# Editing a minibinder against an archaeal glycine cleavage H protein

The target is a probable glycine cleavage system H protein from Archaea, or possibly one domain of it. The site is a largely acidic surface of helices and loops, with some valine and lysine side chains.

Target sequence: MEIRKDLLYSQSHEWIAKKDGIIRIGITDYAQDSLTDIVYVELPEVNKYYKKGDVIASVESVKSVGEIYAPCDGKVIAINDKLEDEPGLINESPYDEGWIAEMEVENEEDLEDLMDAEQYEELISKDL

Starting minibinder, 78 residues: GLEELRQEADDLRGEIREHQRHMREVRSQLQAAEEAGDEAARALAAELARLSGVNAVMLRELVRILKAIVREEERLAQ

Predicted structure:
Amino acid sequence: MEIRKDLLYSQSHEWIAKKDGIIRIGITDYAQDSLTDIVYVELPEVNKYYKKGDVIASVESVKSVGEIYAPCDGKVIAINDKLEDEPGLINESPYDEGWIAEMEVENEEDLEDLMDAEQYEELISKDL
Amino acid sequence: GLEELRQEADDLRGEIREHQRHMREVRSQLQAAEEAGDEAARALAAELARLSGVNAVMLRELVRILKAIVREEERLAQ
């Protein structure tokens, strides 16, 4: 299982990349492997406001559905349109081509409960 | 059996991957045509829409196979 060191992670297996008051969000390599083949992605609406903990997207396999939760209050400003036709990008490239959405961060304090890579590695090691 | 279903899924994944690679090529050509104001943009957009329809059919077929795999795995686990 790959874990990128320059990302932040949630307990619900989202990865978060921060840049200039904007975050990019996807699901981890661990999460995509647990779901198996992803065949459908429900993306958020661009320009829609979400609160921390809201479901902003979902990824579906035949076995289960993975819900993606907003890590902070803010507006979705971009989505990965490719996932409409190529949901398997999340399986193939969860950290690069498989990104899901970008949000403006309203309050940086919302992100303080996220884990670094070492903490996330410890979290998923309990499931192995 | 389960081995045959897994082989069918693997084969279809390969076909989907190749089809999606082709779709990415057409999408790139469409973007370039749009930026250039090229009349070809309309034809490329129609082609991409057609390819997207085929892609959706292939993904639904993969879902059917994957569901069959899950069902067989459940049966063998009993």
């Amino acid at each position: 299982m790959e874990i990128r060191k320059d990302l932040l992670y949630s307990q619900s297996h989202e990865w978060i990349a921060k840049k200039d008051g904007i975050i990019r969000i996807g699901i981890t390599d661990y999460a995509q492997d647990s779901l198996t083949d992803i065949v459908y992605v429900e993306l958020p609406e661009v320009n829609k406001y979400y609160k921390k903990g809201d479901v902003i997207a979902s990824v579906e396999s035949v076995k289960s559905v993975g819900e993606i939760y907003a890590p902070c209050d803010g507006k979705v400003i971009a989505i990965n349109d490719k996932l409409e036709d190529e949901p398997g990008l999340i399986n193939e490239s969860p950290y690069d081509e498989g990104w899901i959405a970008e949000m403006e961060v309203e309050n940086e304090e919302d992100l303080e409960d996220l884990m670094d890579a070492e903490q996330y590695e410890e979290l998923i090691s309990k499931d192995l | 059996g389960l081995e045959e279903l897994r082989q069918e899924a693997d084969d279809l994944r390969g076909e989907i991957r190749e089809h999606q690679r082709h779709m990415r090529e057409v999408r790139s050509q469409l973007q370039a045509a749009e930026e250039a104001g090229d009349e070809a943009a309309r034809a490329l957009a129609a082609e991409l829409a057609r390819l997207s329809g085929v892609n959706a059919v292939m993904l639904r077929e993969l879902v059917r196979i994957l569901k069959a795999i899950v069902r067989e795995e459940e049966r063998l686990a009993q």

Every structure and binding effect here is computed, not measured.

On the binder's first helix, R13, R17, R24 and R27 form salt bridges with target D37, E92, E86 and D85, respectively. On its second helix, L59, V63, L66, K67 and V70 lie against a patch made of target P87, V39, D37, V62 and K63. Each step edits the template, the best design so far, beginning with this one.

## Step 1: M23K and L66Y

M to K at position 23, together with L to Y at position 66, is predicted to weaken binding greatly. In the template, binder M23 rests on target D85, and binder L66 on target D37 and V62. The variant has no reliable docked position, so neither edit can be singled out.

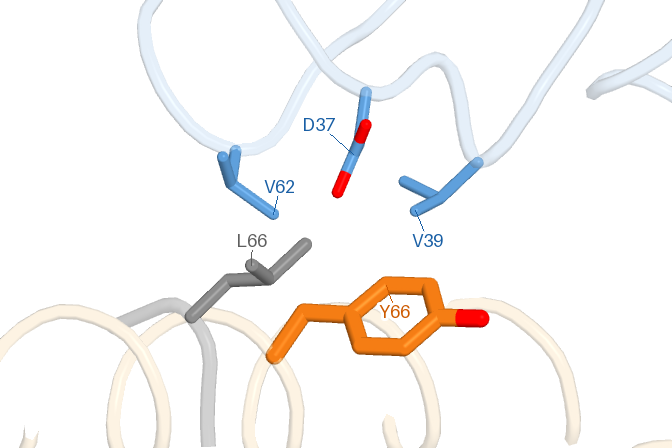
Binder edit L66Y beside target D37, V39 and V62, with the old side chain gray, the new one orange and target residues blue. Only one of the repeated predictions is pictured each time, with dashes for its possible hydrogen bonds; the text follows the consensus of the predictions, so the two can differ.

## Step 2: L62F

L to F at position 62 is predicted to strengthen binding greatly. On the second helix, leucine only grazes target D37, whereas phenylalanine sits against it. The larger ring probably fills space that leucine leaves open. Although binder R27 loses its salt bridge to target D85, this variant becomes the template.

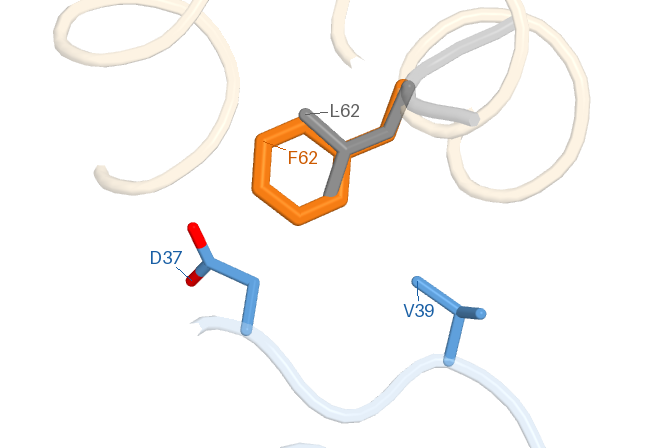
Binder edit L62F beside target D37 and V39.

## Step 3: R17N and L66R

R to N at position 17 and L to R at position 66 are predicted to weaken binding sharply, and no dependable complex emerges. Asparagine lacks the charge that pairs binder R17 with target E92, while arginine at 66 would bring charge beside nonpolar target V62. Either could contribute.

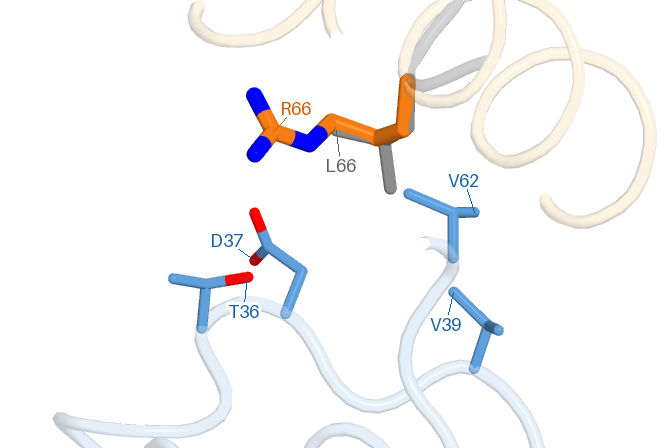
Binder edit L66R, overlaid on the template's pose, with target T36, D37, V39 and V62.

## Step 4: R13K

R to K at position 13 is predicted to weaken binding substantially. Lysine keeps the salt bridge to target D37, and binder R27 regains its bridge to target D85, so the contacts do not explain the loss. Arginine's longer reach and broader hydrogen-bonding group may matter.

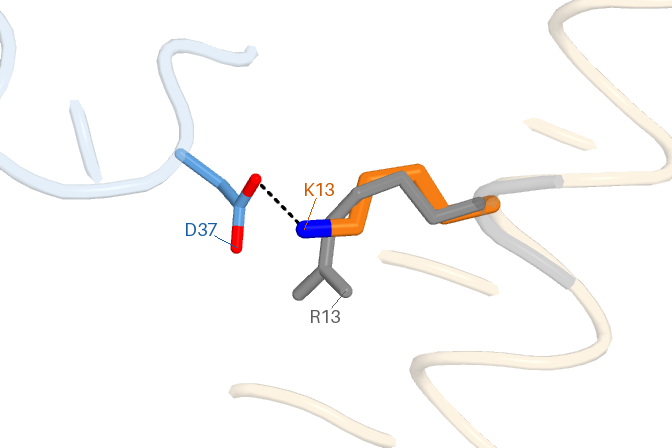
Binder edit R13K beside target D37.

## Step 5: R17K

With R to K at position 17, binding is predicted to weaken. Both side chains lie along target E92 and pair with its charge, and the bridge from binder R27 to target D85 returns. Arginine's flat guanidinium group may simply meet the carboxylate with better geometry.

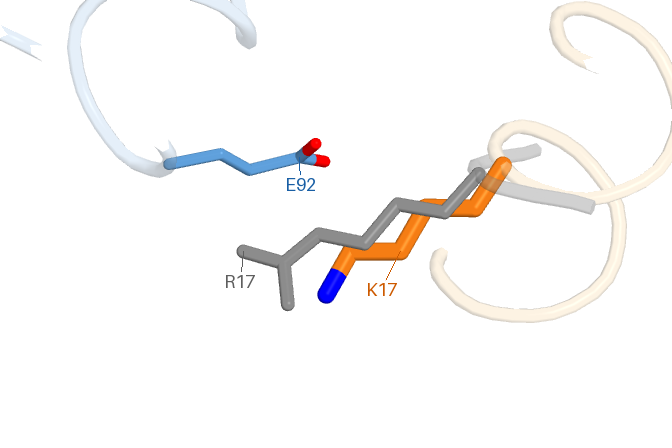
Binder edit R17K beside target E92.

## Step 6: Q20R and Q31E

Combining Q to R at position 20 with Q to E at position 31 is predicted to weaken binding severely. Binder Q20 hydrogen-bonds to the backbone of target D85 and leans on target E86; binder Q31 has no lasting contact. Disruption at 20 is plausible, but the variant cannot be placed reliably and the edits are not separated.

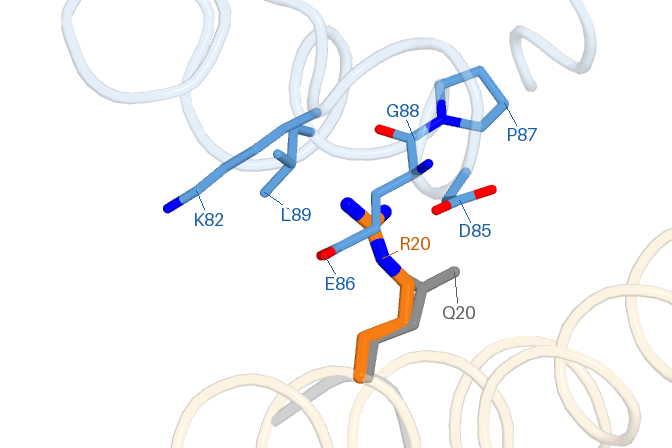
Binder edit Q20R, overlaid on the template's pose, with target K82, D85, E86, P87, G88 and L89.

## Step 7: R17Y

R to Y at position 17 is predicted to weaken binding greatly. Tyrosine still touches target E92, but the salt bridge is gone. Since lysine costs less, positive charge appears to matter here beyond contact alone.

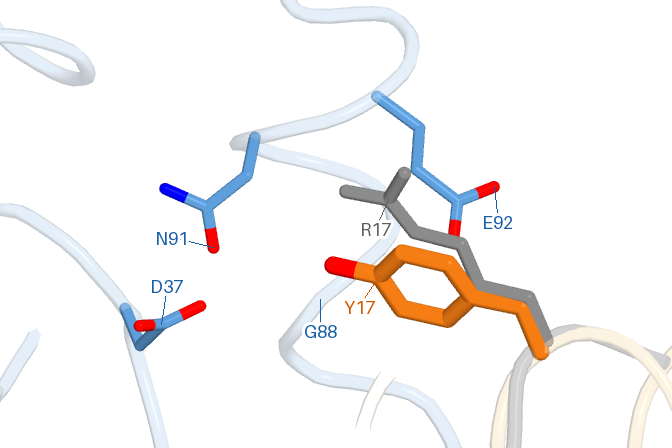
Binder edit R17Y beside target D37, G88, N91 and E92.

## Step 8: Q20R and F62Y

Q to R at position 20 plus F to Y at position 62 is predicted to weaken binding sharply. The edits replace the glutamine bonded to target D85's backbone and add a hydroxyl to the ring against target D37. Docking becomes uncertain, as in step 6, which casts suspicion on the shared Q20R without isolating it.

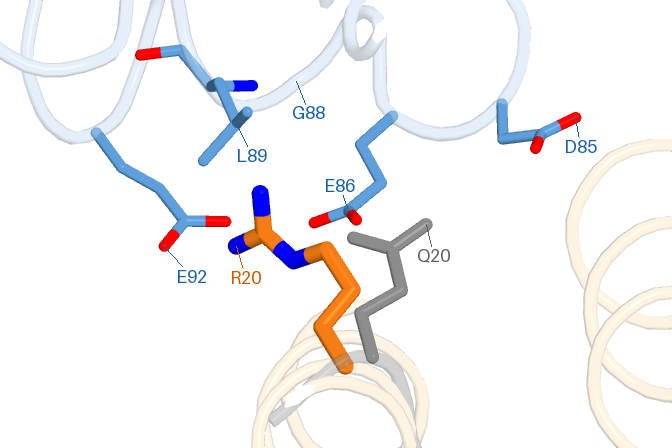
Binder edit Q20R, overlaid on the template's pose, with target D85, E86, G88, L89 and E92.

## Step 9: R17K and F62T

After R to K at position 17 and F to T at position 62, binding is predicted to weaken greatly, with no trustworthy arrangement of the chains. Lysine opposite target E92 does less harm alone, suggesting that losing the ring against target D37 adds to the cost.

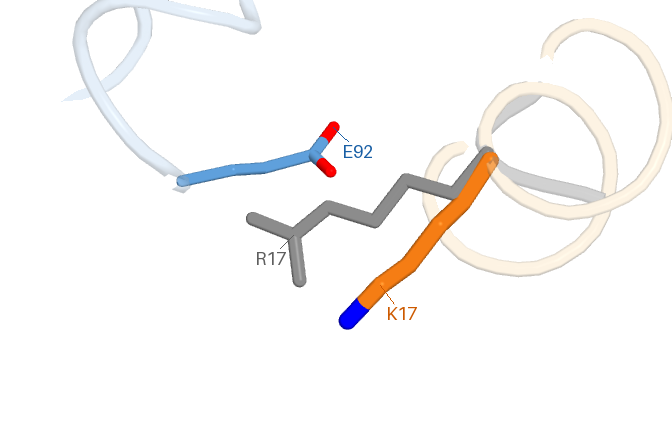
Binder edit R17K, overlaid on the template's pose, with target E92.

## Step 10: E73L

E to L at position 73 is predicted to weaken binding severely. In the template, this glutamate late in the second helix forms a salt bridge with target K63. Leucine cannot pair with a charge, which may explain why the variant finds no convincing placement.

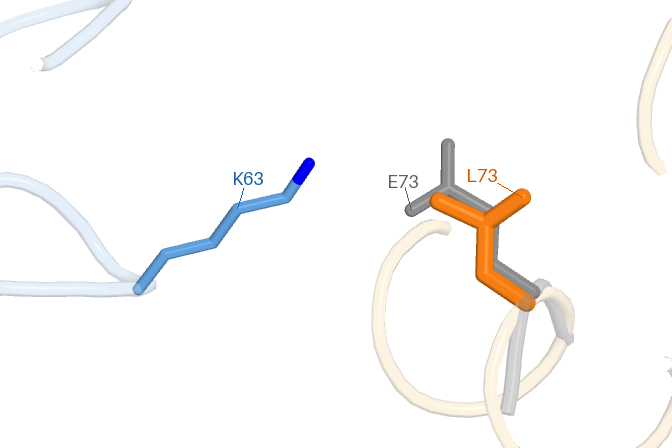
Binder edit E73L, overlaid on the template's pose, with target K63.

## Step 11: V63K

V to K at position 63 of the binder is predicted to weaken binding. Both side chains contact target V39, so no lost partner accounts for the result. A compact hydrocarbon probably suits that nonpolar neighbor better than a long, charged chain.

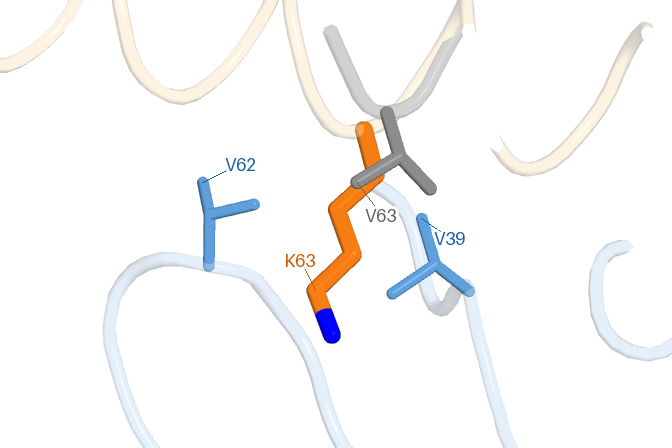
Binder edit V63K beside target V39 and V62.

## Step 12: R17N

On its own, R to N at position 17 is predicted to weaken binding greatly. Short, neutral asparagine hardly reaches target E92, and the restored bridge from binder R27 to target D85 does not compensate. This edit could suffice to explain step 3.

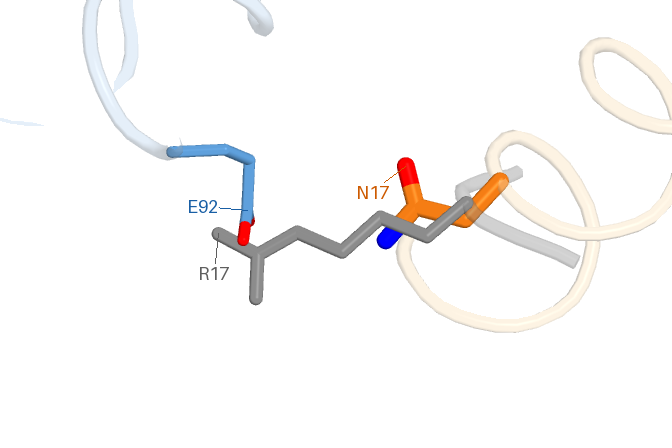
Binder edit R17N beside target E92.

## Step 13: R24V

With R to V at position 24, binding is predicted to weaken sharply. Binder R24 pairs with target E86, and valine has neither the length nor the charge to do so. That loss is a likely cause, though the variant's own contacts are too uncertain to read.

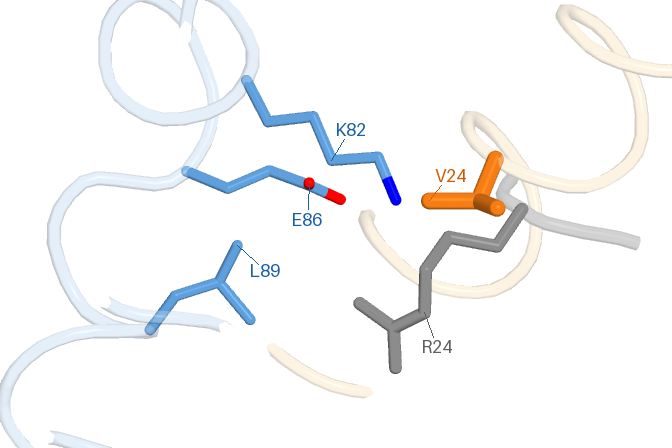
Binder edit R24V beside target K82, E86 and L89.

## Step 14: R13G and E73I

R to G at position 13 and E to I at position 73 are predicted to weaken binding severely, leaving no well-defined complex. They remove the charges that pair with target D37 and K63, respectively, and glycine may also loosen the first helix. Their separate shares are unknown.

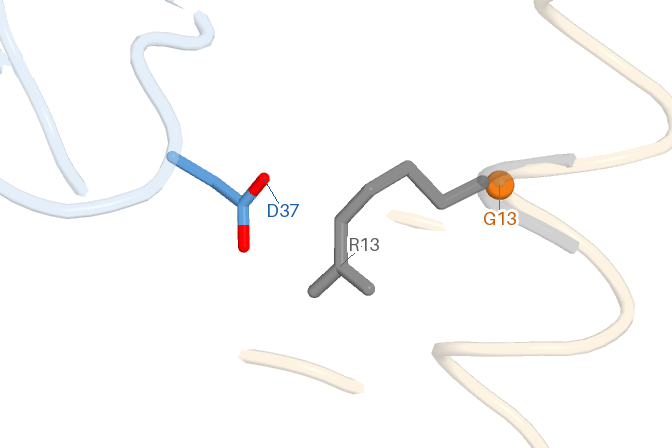
Binder edit R13G, overlaid on the template's pose, with target D37.

## Step 15: S52K and K67E

S to K at position 52, together with K to E at position 67, is predicted to strengthen binding. Binder S52 has no stable partner, whereas K52 lies against target D85 and forms a salt bridge with it. Binder position 67 touches target V62 with either side chain. The new bridge is a plausible reason, but neither edit is tested alone. Both enter the template.

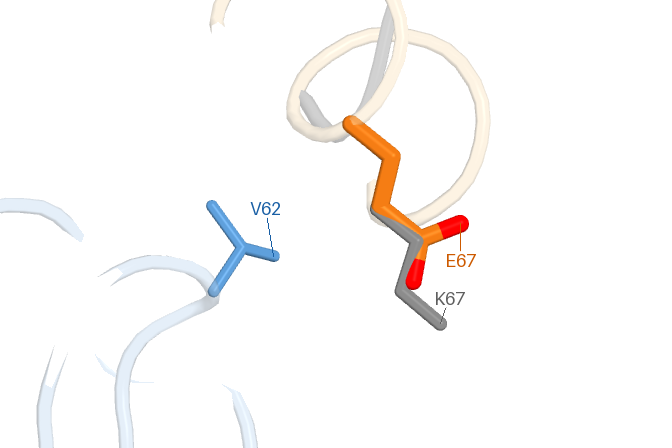
Binder edit K67E beside target V62.

## Step 16: Q29E and G53E

Q to E at position 29 plus G to E at position 53 is predicted to weaken binding greatly. Neither original residue consistently touches the target, and the variant's placement is unresolved, so contacts offer no explanation. Added negative charge may be repelled by the acidic site.

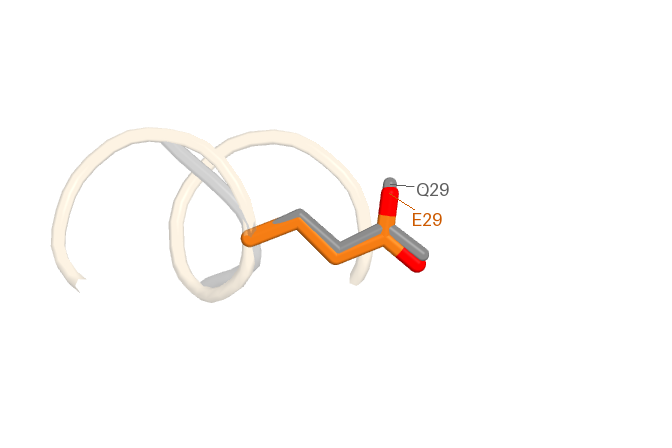
Binder edit Q29E, overlaid on the template's pose, with no target residue near enough to draw.

## Step 17: A49G

A to G at position 49 is predicted to leave binding essentially unchanged. Neither residue holds a target contact from this second-helix position, consistent with a dispensable methyl group. The template keeps alanine.

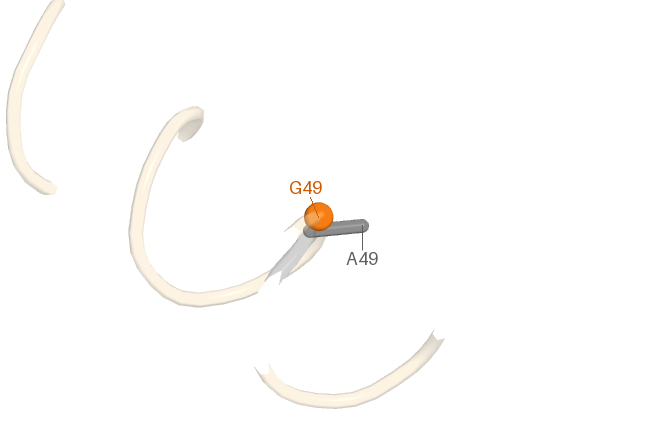
Binder edit A49G, with no target residue near enough to draw.

## Step 18: R24K and F62N

R to K at position 24 and F to N at position 62 are predicted to weaken binding sharply. The edits shorten the side chain paired with target E86 and remove the ring against target D37. Either may matter, and no reliable complex shows what replaces those contacts.

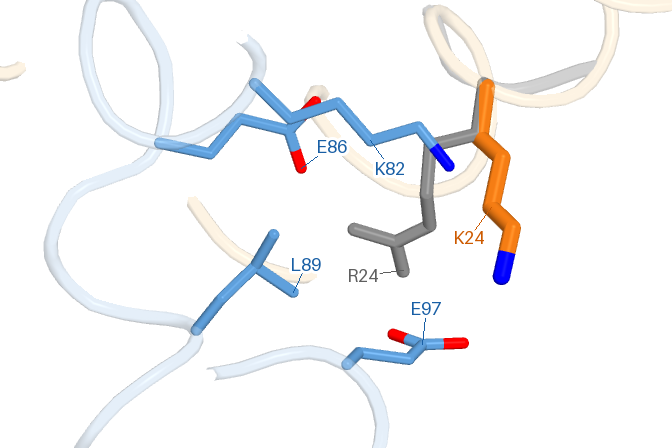
Binder edit R24K, overlaid on the template's pose, with target K82, E86, L89 and E97.

## What this target wants

The best design overall carries L62F, S52K and K67E. Its interface is modelled with confidence, and it is predicted to bind far more strongly than the start.

Final sequence: GLEELRQEADDLRGEIREHQRHMREVRSQLQAAEEAGDEAARALAAELARLKGVNAVMLREFVRILEAIVREEERLAQ

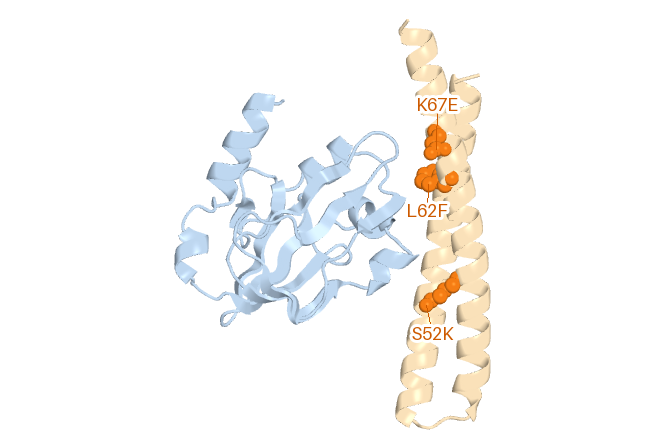
The whole final complex, with the target pale blue, the binder pale orange and side chains that differ from the start as orange spheres.

On the binder's first helix, the predictions favor arginine at 13, 17 and 24, facing target D37, E92 and E86. Binder R27 also pairs with target E86 in the final design. Around target D85, binder Q20 and N55 hydrogen-bond to the backbone, M23 adds packing, and K52, favored jointly with E67, supplies a salt bridge.

On the second helix, they favor phenylalanine at 62 against target D37 and valine at 63 against target V39. Binder L66 and V70 extend this nonpolar face over target V62 and K63. Glutamate is preferred to leucine at binder position 73, although its earlier bridge to target K63 is not among the final contacts.

The predictions argue against neutral replacements at binder positions 17 and 24, and against lysine at 13, 17 or 63. On the less direct evidence of paired edits, they also discourage arginine at 20, replacing F62 or L66, and adding glutamates at 29 and 53 together.